# Mutating a minibinder against archease

The target is archease from Acidobacteriota: MRRLLDHTADLRAEIEAPDLDALHAEAAALVRETLVGDSPVAGRVERRLAREGEDDAERFFRFVRELVYLFDAEGFLPSSARIEGDEVVVAGERFEPARHVAERQVKALTRHRFRFESGPGGARAELVFDL

The starting binder is: GRRERAIYRAFYDVRQAVYDEPTEAAVDRALEEMREQLRRAGLLEEFGGLSDEPFRRAREFVAELVREELLPDLGPEFIDELPAVIREQ

A model of the two together, with the target as the first chain:
Amino acid sequence: MRRLLDHTADLRAEIEAPDLDALHAEAAALVRETLVGDSPVAGRVERRLAREGEDDAERFFRFVRELVYLFDAEGFLPSSARIEGDEVVVAGERFEPARHVAERQVKALTRHRFRFESGPGGARAELVFDL
Amino acid sequence: GRRERAIYRAFYDVRQAVYDEPTEAAVDRALEEMREQLRRAGLLEEFGGLSDEPFRRAREFVAELVREELLPDLGPEFIDELPAVIREQ
């Protein structure tokens, strides 16, 4: 589940999922939707991203930030993601104007107002993108 | 290629670190890390070794953006402008 929240000058979103692995999939979908709306994104290639951070919250934050970086640096659009050990495996493809409609530019994932919870009842996060 | 991506990553990381913590201390730390990233990649000579004067120019540029609260306004432009400031002669 993904939900955009009203926020002046930024895009604020809430995501939740049954577990941490599924939350990574929701985050990939959120980044895709933010960048290119409902443009279809095929899983043509896979990227393996190291899970870096002191705890799950920091590792999750850095994962989302890395997705933003990959679009800025390489035009990579995520379609899906899953945890495999110490990595997140992300499927996706390169942005192509013939296939995708750019809806937003994301300057950064904001660290303030980031929230994260994960436990037996599920996982959720609040994310704020600076556009 | 590989060289261009390493350069892009080093400067991108400076912006992100300072964006996370917009303080002069964070500027110092981010630029030291940038110097180390470029050194590890064998790219330091391309930026004048990032010795005293180029480093001071970089520091003042980024610190000024922090003081003026302009860093959020310089998305992709930051990645181009910082290396230009370093190379200024």

All structures and effects on binding here are computed rather than measured, and reflect how a prediction model judges the interface.

## 1. Arginine 9 to lysine, tyrosine 19 to glutamine

In the binder's first helix, Arg9 forms a salt bridge with target Glu66 and rests against Tyr69. Binder Tyr19 lies against target Ala108 and Asp130, hydrogen bonding to the latter. Computationally, the double mutant binds very unfavorably compared with the starting design, which remains the working design. The variant cannot be placed reliably, and either mutation could be responsible.

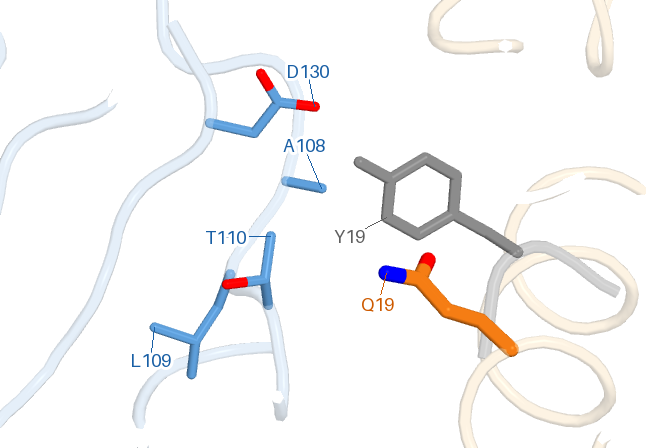
Tyrosine 19 (gray) to glutamine (orange), with target Ala108, Thr110 and Asp130 in blue. Dashes in these pictures mark polar contacts in a single prediction; the description keeps to bonds found in a majority of the models.

## 2. Aspartate 73 to proline

Asp73, in a binder loop, only grazes target Lys107. With proline there, predicted binding drops sharply. No dependable bound arrangement emerges. So faint a contact hardly explains this, but proline restricts the backbone and may distort the loop.

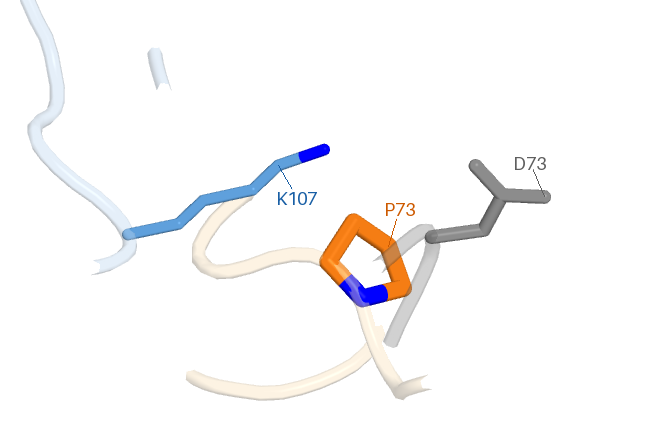
Aspartate 73 to proline near target Lys107, overlaid on the earlier pose.

## 3. Proline 76 to tyrosine

Pro76, in the binder's fifth helix, sits against target Gln105. The tyrosine variant is predicted to bind worse. Tyr76 keeps that contact and adds hydrogen bonds to target Asp72 and the Val106 backbone. The contacts do not explain the loss: touching more of the target is no guarantee of improvement.

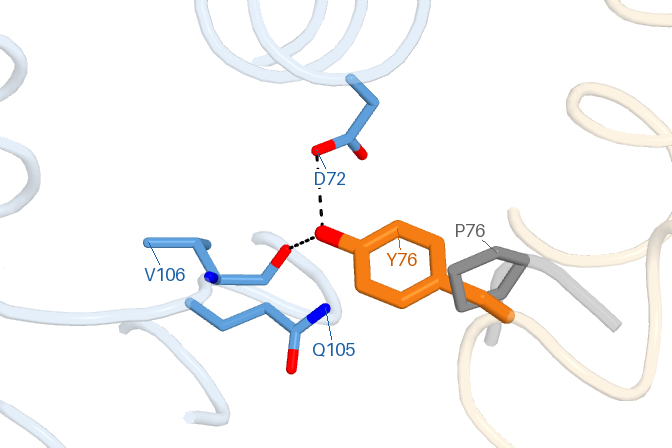
Proline 76 to tyrosine, with target Asp72, Gln105 and Val106.

## 4. Arginine 15 to alanine

Binder Arg15 reaches from the first helix to hydrogen bond with the backbone of target Lys107. Next to the working design, the alanine variant is expected to bind far worse. Its placement becomes uncertain. A methyl side chain cannot make this hydrogen bond, which may help anchor the helix.

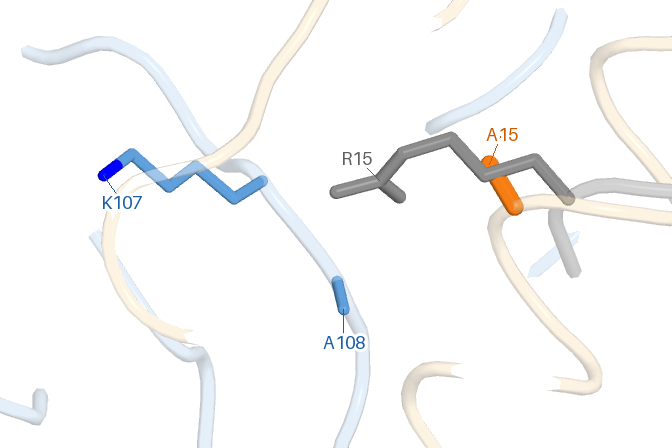
Arginine 15 to alanine, with target Lys107 and Ala108.

## 5. Arginine 9 to leucine, arginine 15 to glutamine

Binder Arg9 meets target Glu66 and Tyr69, while binder Arg15 holds the target's Lys107 backbone. In the computation, the binder carrying both mutations compares very poorly with the working design. It finds no convincing position. Removing two positive charges may cost both polar links, though their effects cannot be separated here.

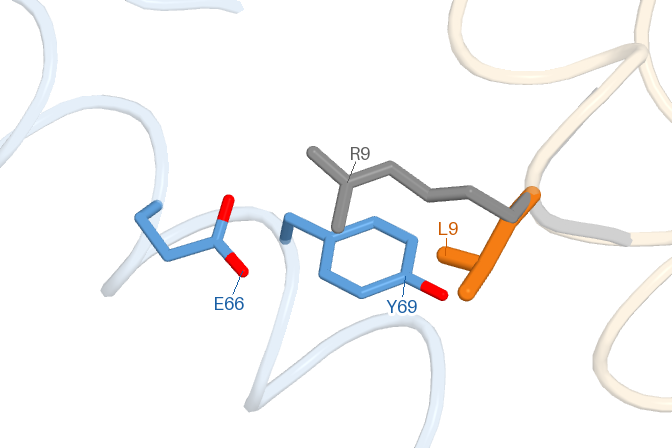
Arginine 9 to leucine near target Glu66 and Tyr69, overlaid on the earlier pose.

## 6. Glutamine 16 to methionine, aspartate 20 to alanine

On the binder's first helix, Gln16 brushes target Arg65, Lys107 and Ala108, and Asp20 forms salt bridges with target Arg65 and Arg111. Modelled binding falls steeply with these mutations. The complex is too uncertain to read. Losing the salt bridges is a plausible cause, but this variant does not isolate it.

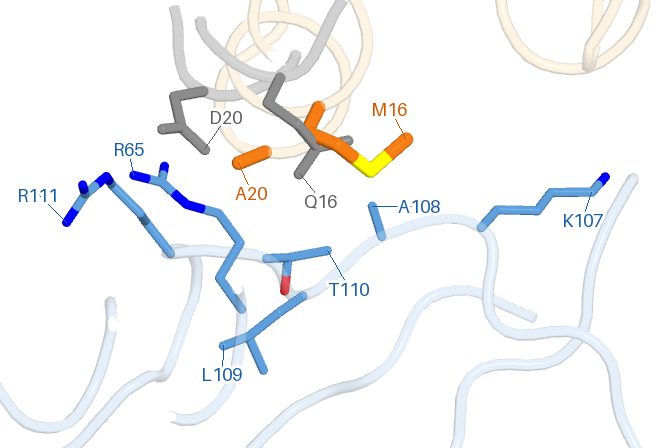
Glutamine 16 to methionine and aspartate 20 to alanine, with target Arg65, Ala108 and Arg111.

## 7. Tyrosine 8 to asparagine, arginine 15 to glycine

Binder Tyr8, also on the first helix, covers target Tyr69, Asp72 and Ala73; binder Arg15 bonds to the target's Lys107 backbone. This variant is predicted to bind much worse. No clear binding mode appears. Asparagine offers less packing surface, while glycine removes a side chain and tends to loosen helices, so both may contribute.

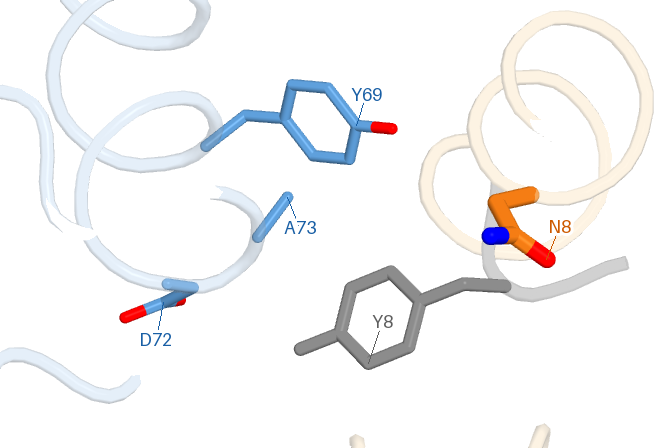
Tyrosine 8 to asparagine, with target Tyr69, Asp72 and Ala73.

## 8. Tyrosine 19 to arginine

Binder Tyr19 contacts target Ala108 and hydrogen bonds to Asp130. Beside the working design, the arginine variant binds far worse in the model. Arg19 gains a salt bridge with Asp130 but leaves Ala108, and binder Asp20 stops packing against target Arg111. A complementary charge apparently cannot replace the fit of the aromatic ring.

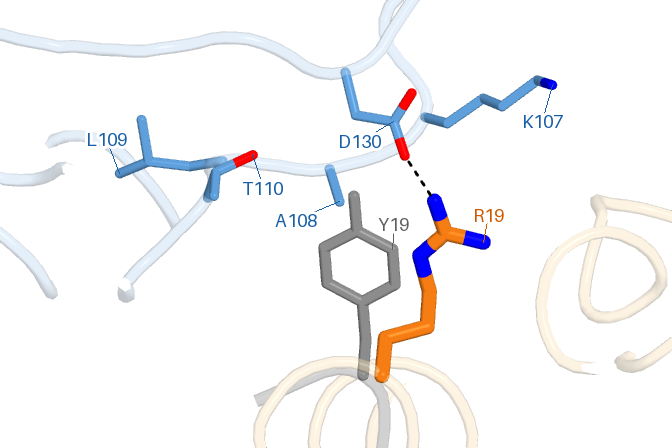
Tyrosine 19 to arginine, with target Ala108, Thr110 and Asp130.

## 9. Aspartate 20 to serine

Binder Asp20 pairs with target Arg65 and Arg111. Computationally, the binder carrying serine binds unfavorably compared with the working design. Ser20 touches target Thr110 instead, both salt bridges vanish, and binder Tyr19 loses its hydrogen bond to target Asp130. A neutral hydroxyl is probably a poor substitute for a carboxylate beside two arginines.

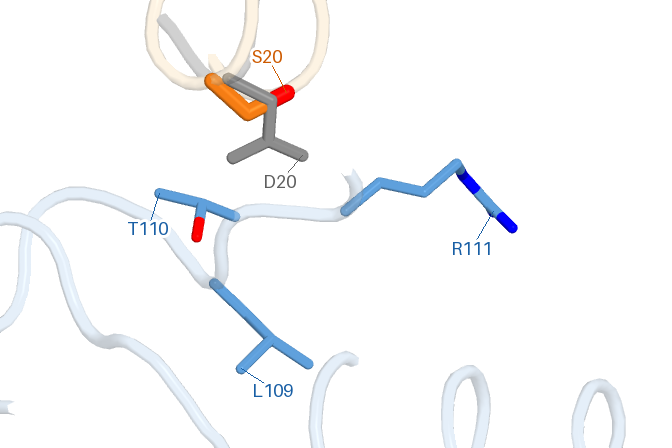
Aspartate 20 to serine near target Thr110 and Arg111, with the old binder overlaid on the new pose.

## 10. Arginine 9 to leucine

Binder Arg9, the partner of target Glu66 and Tyr69, now changes alone. Predicted binding goes down sharply. The binder has no trustworthy placement, so this mutation is damaging even with Arg15 intact. Leucine could pack against a ring but cannot pair with glutamate, which suggests that the salt bridge matters.

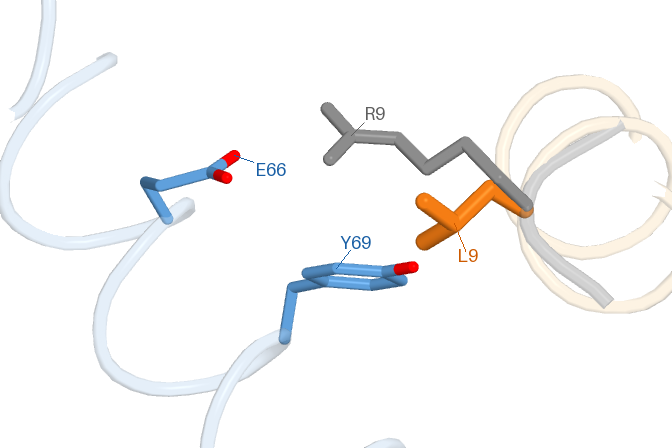
Arginine 9 to leucine, superimposed on the earlier pose beside target Glu66 and Tyr69.

## 11. Glutamine 16 to methionine

Binder Gln16 makes only glancing contact with target Arg65, Lys107 and Ala108. The methionine variant is predicted to bind better, and it becomes the working design.

Met16 settles against Arg65 and Ala108, and binder Tyr19 gains contact with target Thr110. A flexible, nonpolar side chain likely suits the alanine methyl and the hydrocarbon stretch of the arginine. This result also points to the Asp20 mutation as the problem in variant 6.

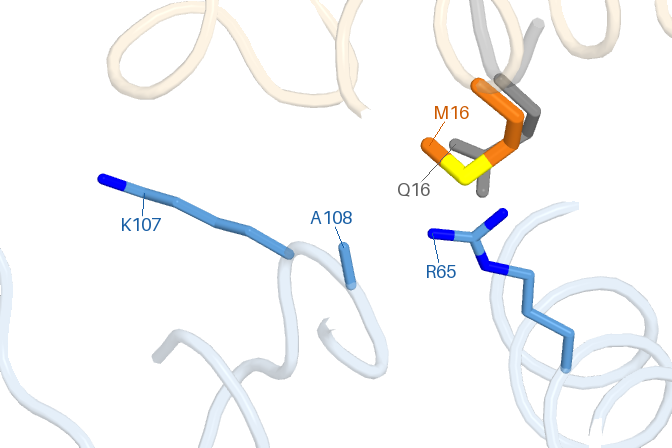
Glutamine 16 to methionine, with target Arg65, Lys107 and Ala108.

## 12. Tyrosine 8 to methionine, aspartate 20 to glutamate

Binder Tyr8 now rests on target Tyr69 and Ala73, and binder Asp20 still bridges target Arg65 and Arg111. Next to the working design, this variant is expected to bind far worse. Its docking is unresolved. Glutamate preserves the charge, so its extra length, the missing ring at position 8, or both may be at fault.

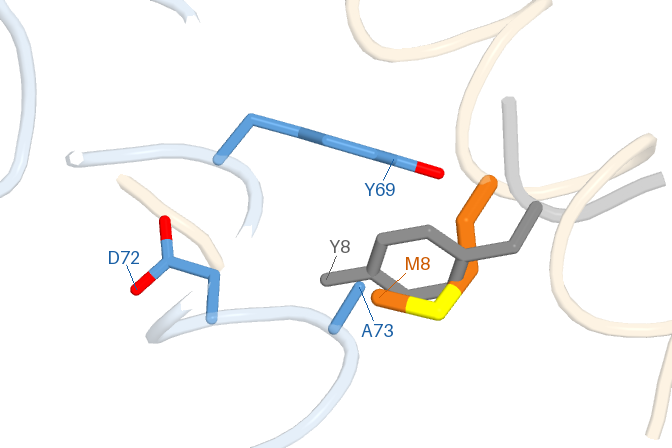
Tyrosine 8 to methionine, with target Tyr69, Asp72 and Ala73.

## 13. Tyrosine 19 to arginine

With Met16 present, binder Tyr19 lies against target Ala108, Thr110 and Asp130. The binder carrying arginine compares very unfavorably with the working design in computed binding. Arg19 forms a salt bridge with Asp130 but loses the ring's packing, the likely cost. Links gained from binder Arg5 to target Glu74 and from binder Tyr12 to target Asp72 do not compensate.

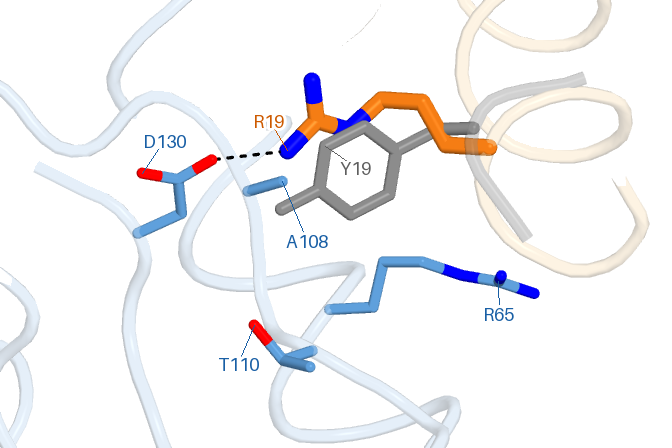
Tyrosine 19 to arginine, with target Arg65, Ala108, Thr110 and Asp130.

## 14. Arginine 9 to glutamine, proline 72 to isoleucine

Binder Arg9 engages target Glu66 and Tyr69, while Pro72, in a binder loop, skims target Lys107 and Asp130. With both mutated, modelled binding declines steeply. There is no reliable complex to inspect. Glutamine cannot form the salt bridge, and replacing proline may relax the loop; either could matter.

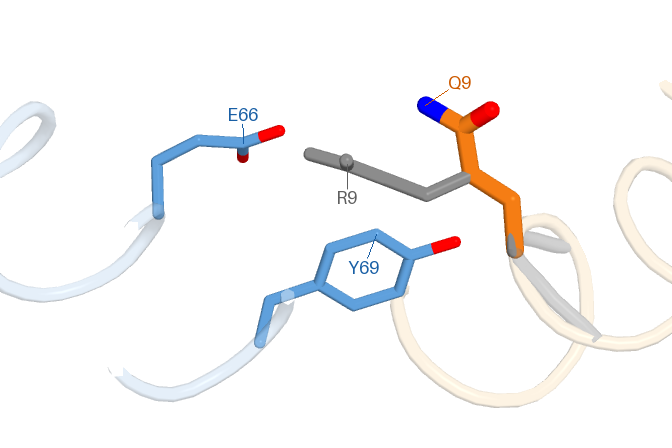
Arginine 9 to glutamine near target Glu66 and Tyr69, overlaid on the earlier pose.

## 15. Aspartate 73 to isoleucine

Binder Asp73 lightly touches target Thr8 and Lys107. The isoleucine variant is predicted to bind much worse. Ile73 makes no lasting contact with the target, although binder Arg5 now meets target Glu74. As with proline, the contacts explain little. Aspartate may support the loop's shape or supply a useful charge near Lys107.

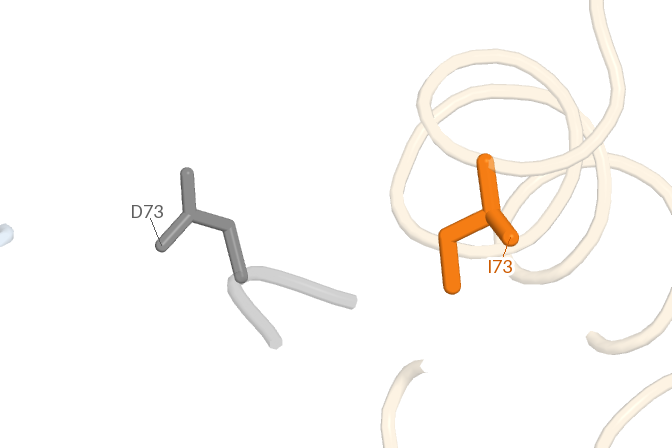
Aspartate 73 to isoleucine, with the old binder overlaid on the new pose.

## 16. Phenylalanine 11 to methionine, leucine 74 to methionine

Neither Phe11, in the binder's first helix, nor Leu74, in its loop, consistently touches the target. Relative to the working design, this variant binds better in the model, and both mutations are carried forward. The methionines also lack steady contact with the target, so direct interactions do not explain the gain. One or both may adjust the binder's internal packing.

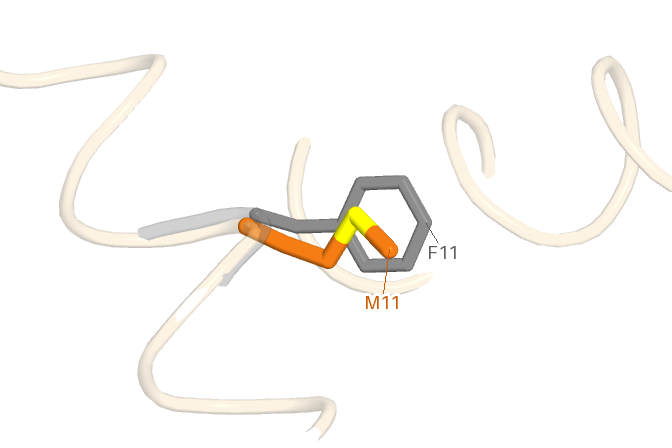
Phenylalanine 11 to methionine, with no target residue near enough to draw.

## 17. Arginine 15 to lysine, tyrosine 19 to arginine

Binder Arg15 bonds to the target's Lys107 backbone, and binder Tyr19 covers target Ala108, Thr110 and Asp130. Computationally, the double mutant binds far less favorably than the working design. Lys15 loses the backbone bond, Arg19 touches Ala108 and pairs with Asp130, and binder Met16 leaves target Arg65. Lysine may lack the necessary reach, but Arg19 was already damaging alone, so lysine's share is unclear.

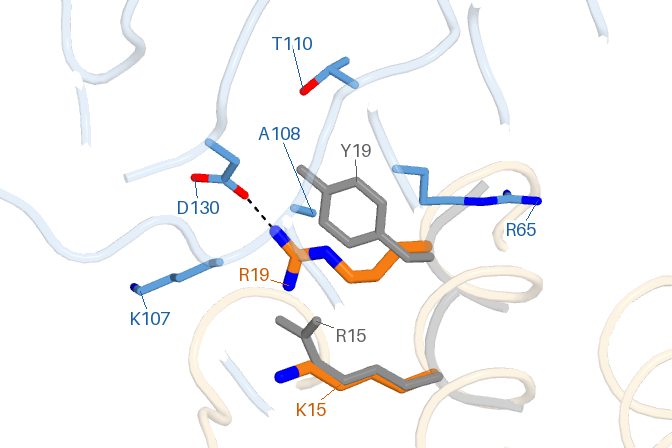
Arginine 15 to lysine and tyrosine 19 to arginine, with target Arg65, Lys107, Ala108 and Asp130.

## 18. Tyrosine 8 to phenylalanine, proline 76 to leucine

Binder Tyr8 lies on target Tyr69 and Ala73 and here hydrogen bonds to the Asp72 backbone. Binder Pro76 now has no persistent target contact. With these mutations predicted binding goes up, and both join the working design.

Phe8 packs against all three of those target residues, Leu76 also meets Asp72, and binder Tyr12 gains a hydrogen bond to it. The hydroxyl at position 8 seems dispensable, and closer packing around Asp72 may explain the gain, though neither mutation can be credited alone.

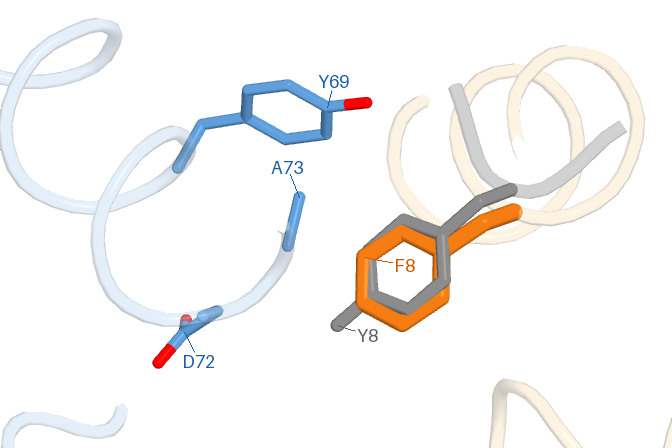
Tyrosine 8 to phenylalanine, with target Tyr69, Asp72 and Ala73.

## 19. Phenylalanine 8 to lysine, aspartate 73 to tryptophan

Binder Phe8 spans target Tyr69, Asp72 and Ala73, while binder Asp73 just reaches target Thr8 and Lys107. This variant is expected to bind far worse and is not kept. Lys8 retains only Ala73, adding a hydrogen bond to its backbone. Trp73 finds no stable partner on the target, and binder Tyr12 loses its hold on Asp72. Both the lost ring and the altered loop may contribute.

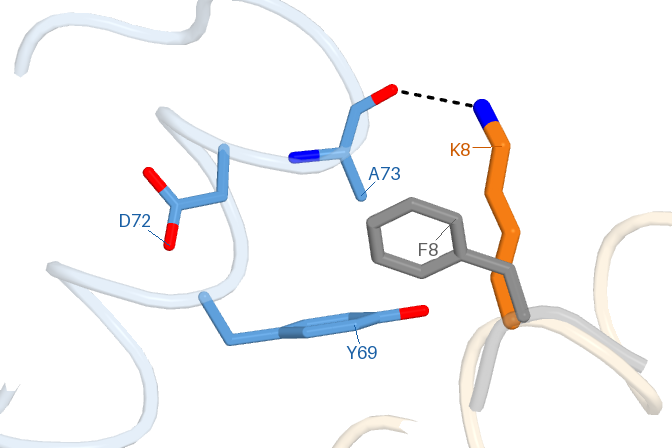
Phenylalanine 8 to lysine, with target Tyr69, Asp72 and Ala73.

## The final design

The best design is variant 18, predicted to bind far better than the start, with a confidently modelled interface. It carries tyrosine 8 to phenylalanine, phenylalanine 11 to methionine, glutamine 16 to methionine, leucine 74 to methionine and proline 76 to leucine.

Its sequence is: GRRERAIFRAMYDVRMAVYDEPTEAAVDRALEEMREQLRRAGLLEEFGGLSDEPFRRAREFVAELVREELLPDMGLEFIDELPAVIREQ

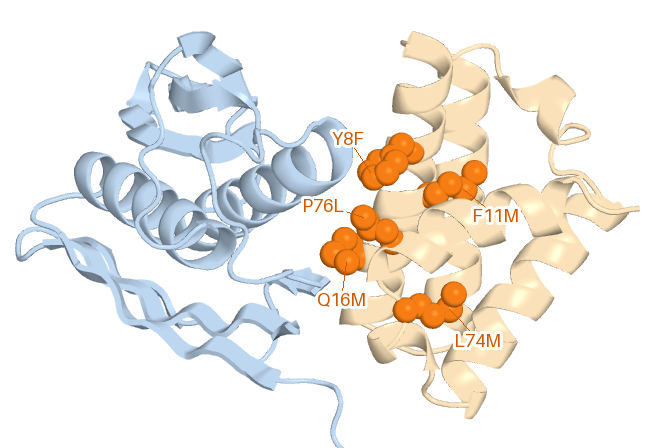
The final complex, with the target pale blue, the binder pale orange and the mutated side chains as orange spheres.

## What this target wants from a binder

The predictions favor an interface carried mainly by the binder's first helix. At one end, aromatic rings at positions 8 and 12 cover the target helix around Tyr69 and Asp72, while arginine at 9 pairs with target Glu66. Leucine at 76 adds packing nearby, although its benefit is not isolated.

Farther along, they favor arginine at 15 to reach the target's Lys107 backbone, and methionine at 16 to lie against target Arg65 and Ala108. Tyrosine at 19 combines packing on target Ala108 and Thr110 with a hydrogen bond to Asp130, and aspartate at 20 pairs with target Arg65 and Arg111.

The predictions argue against removing the charged side chains at binder positions 9, 15 and 20, trading the ring at 19 for a salt bridge, or placing tyrosine at 76. They also favor keeping binder Asp73, which hardly touches the target, yet every variant that replaces it is modelled to bind far worse.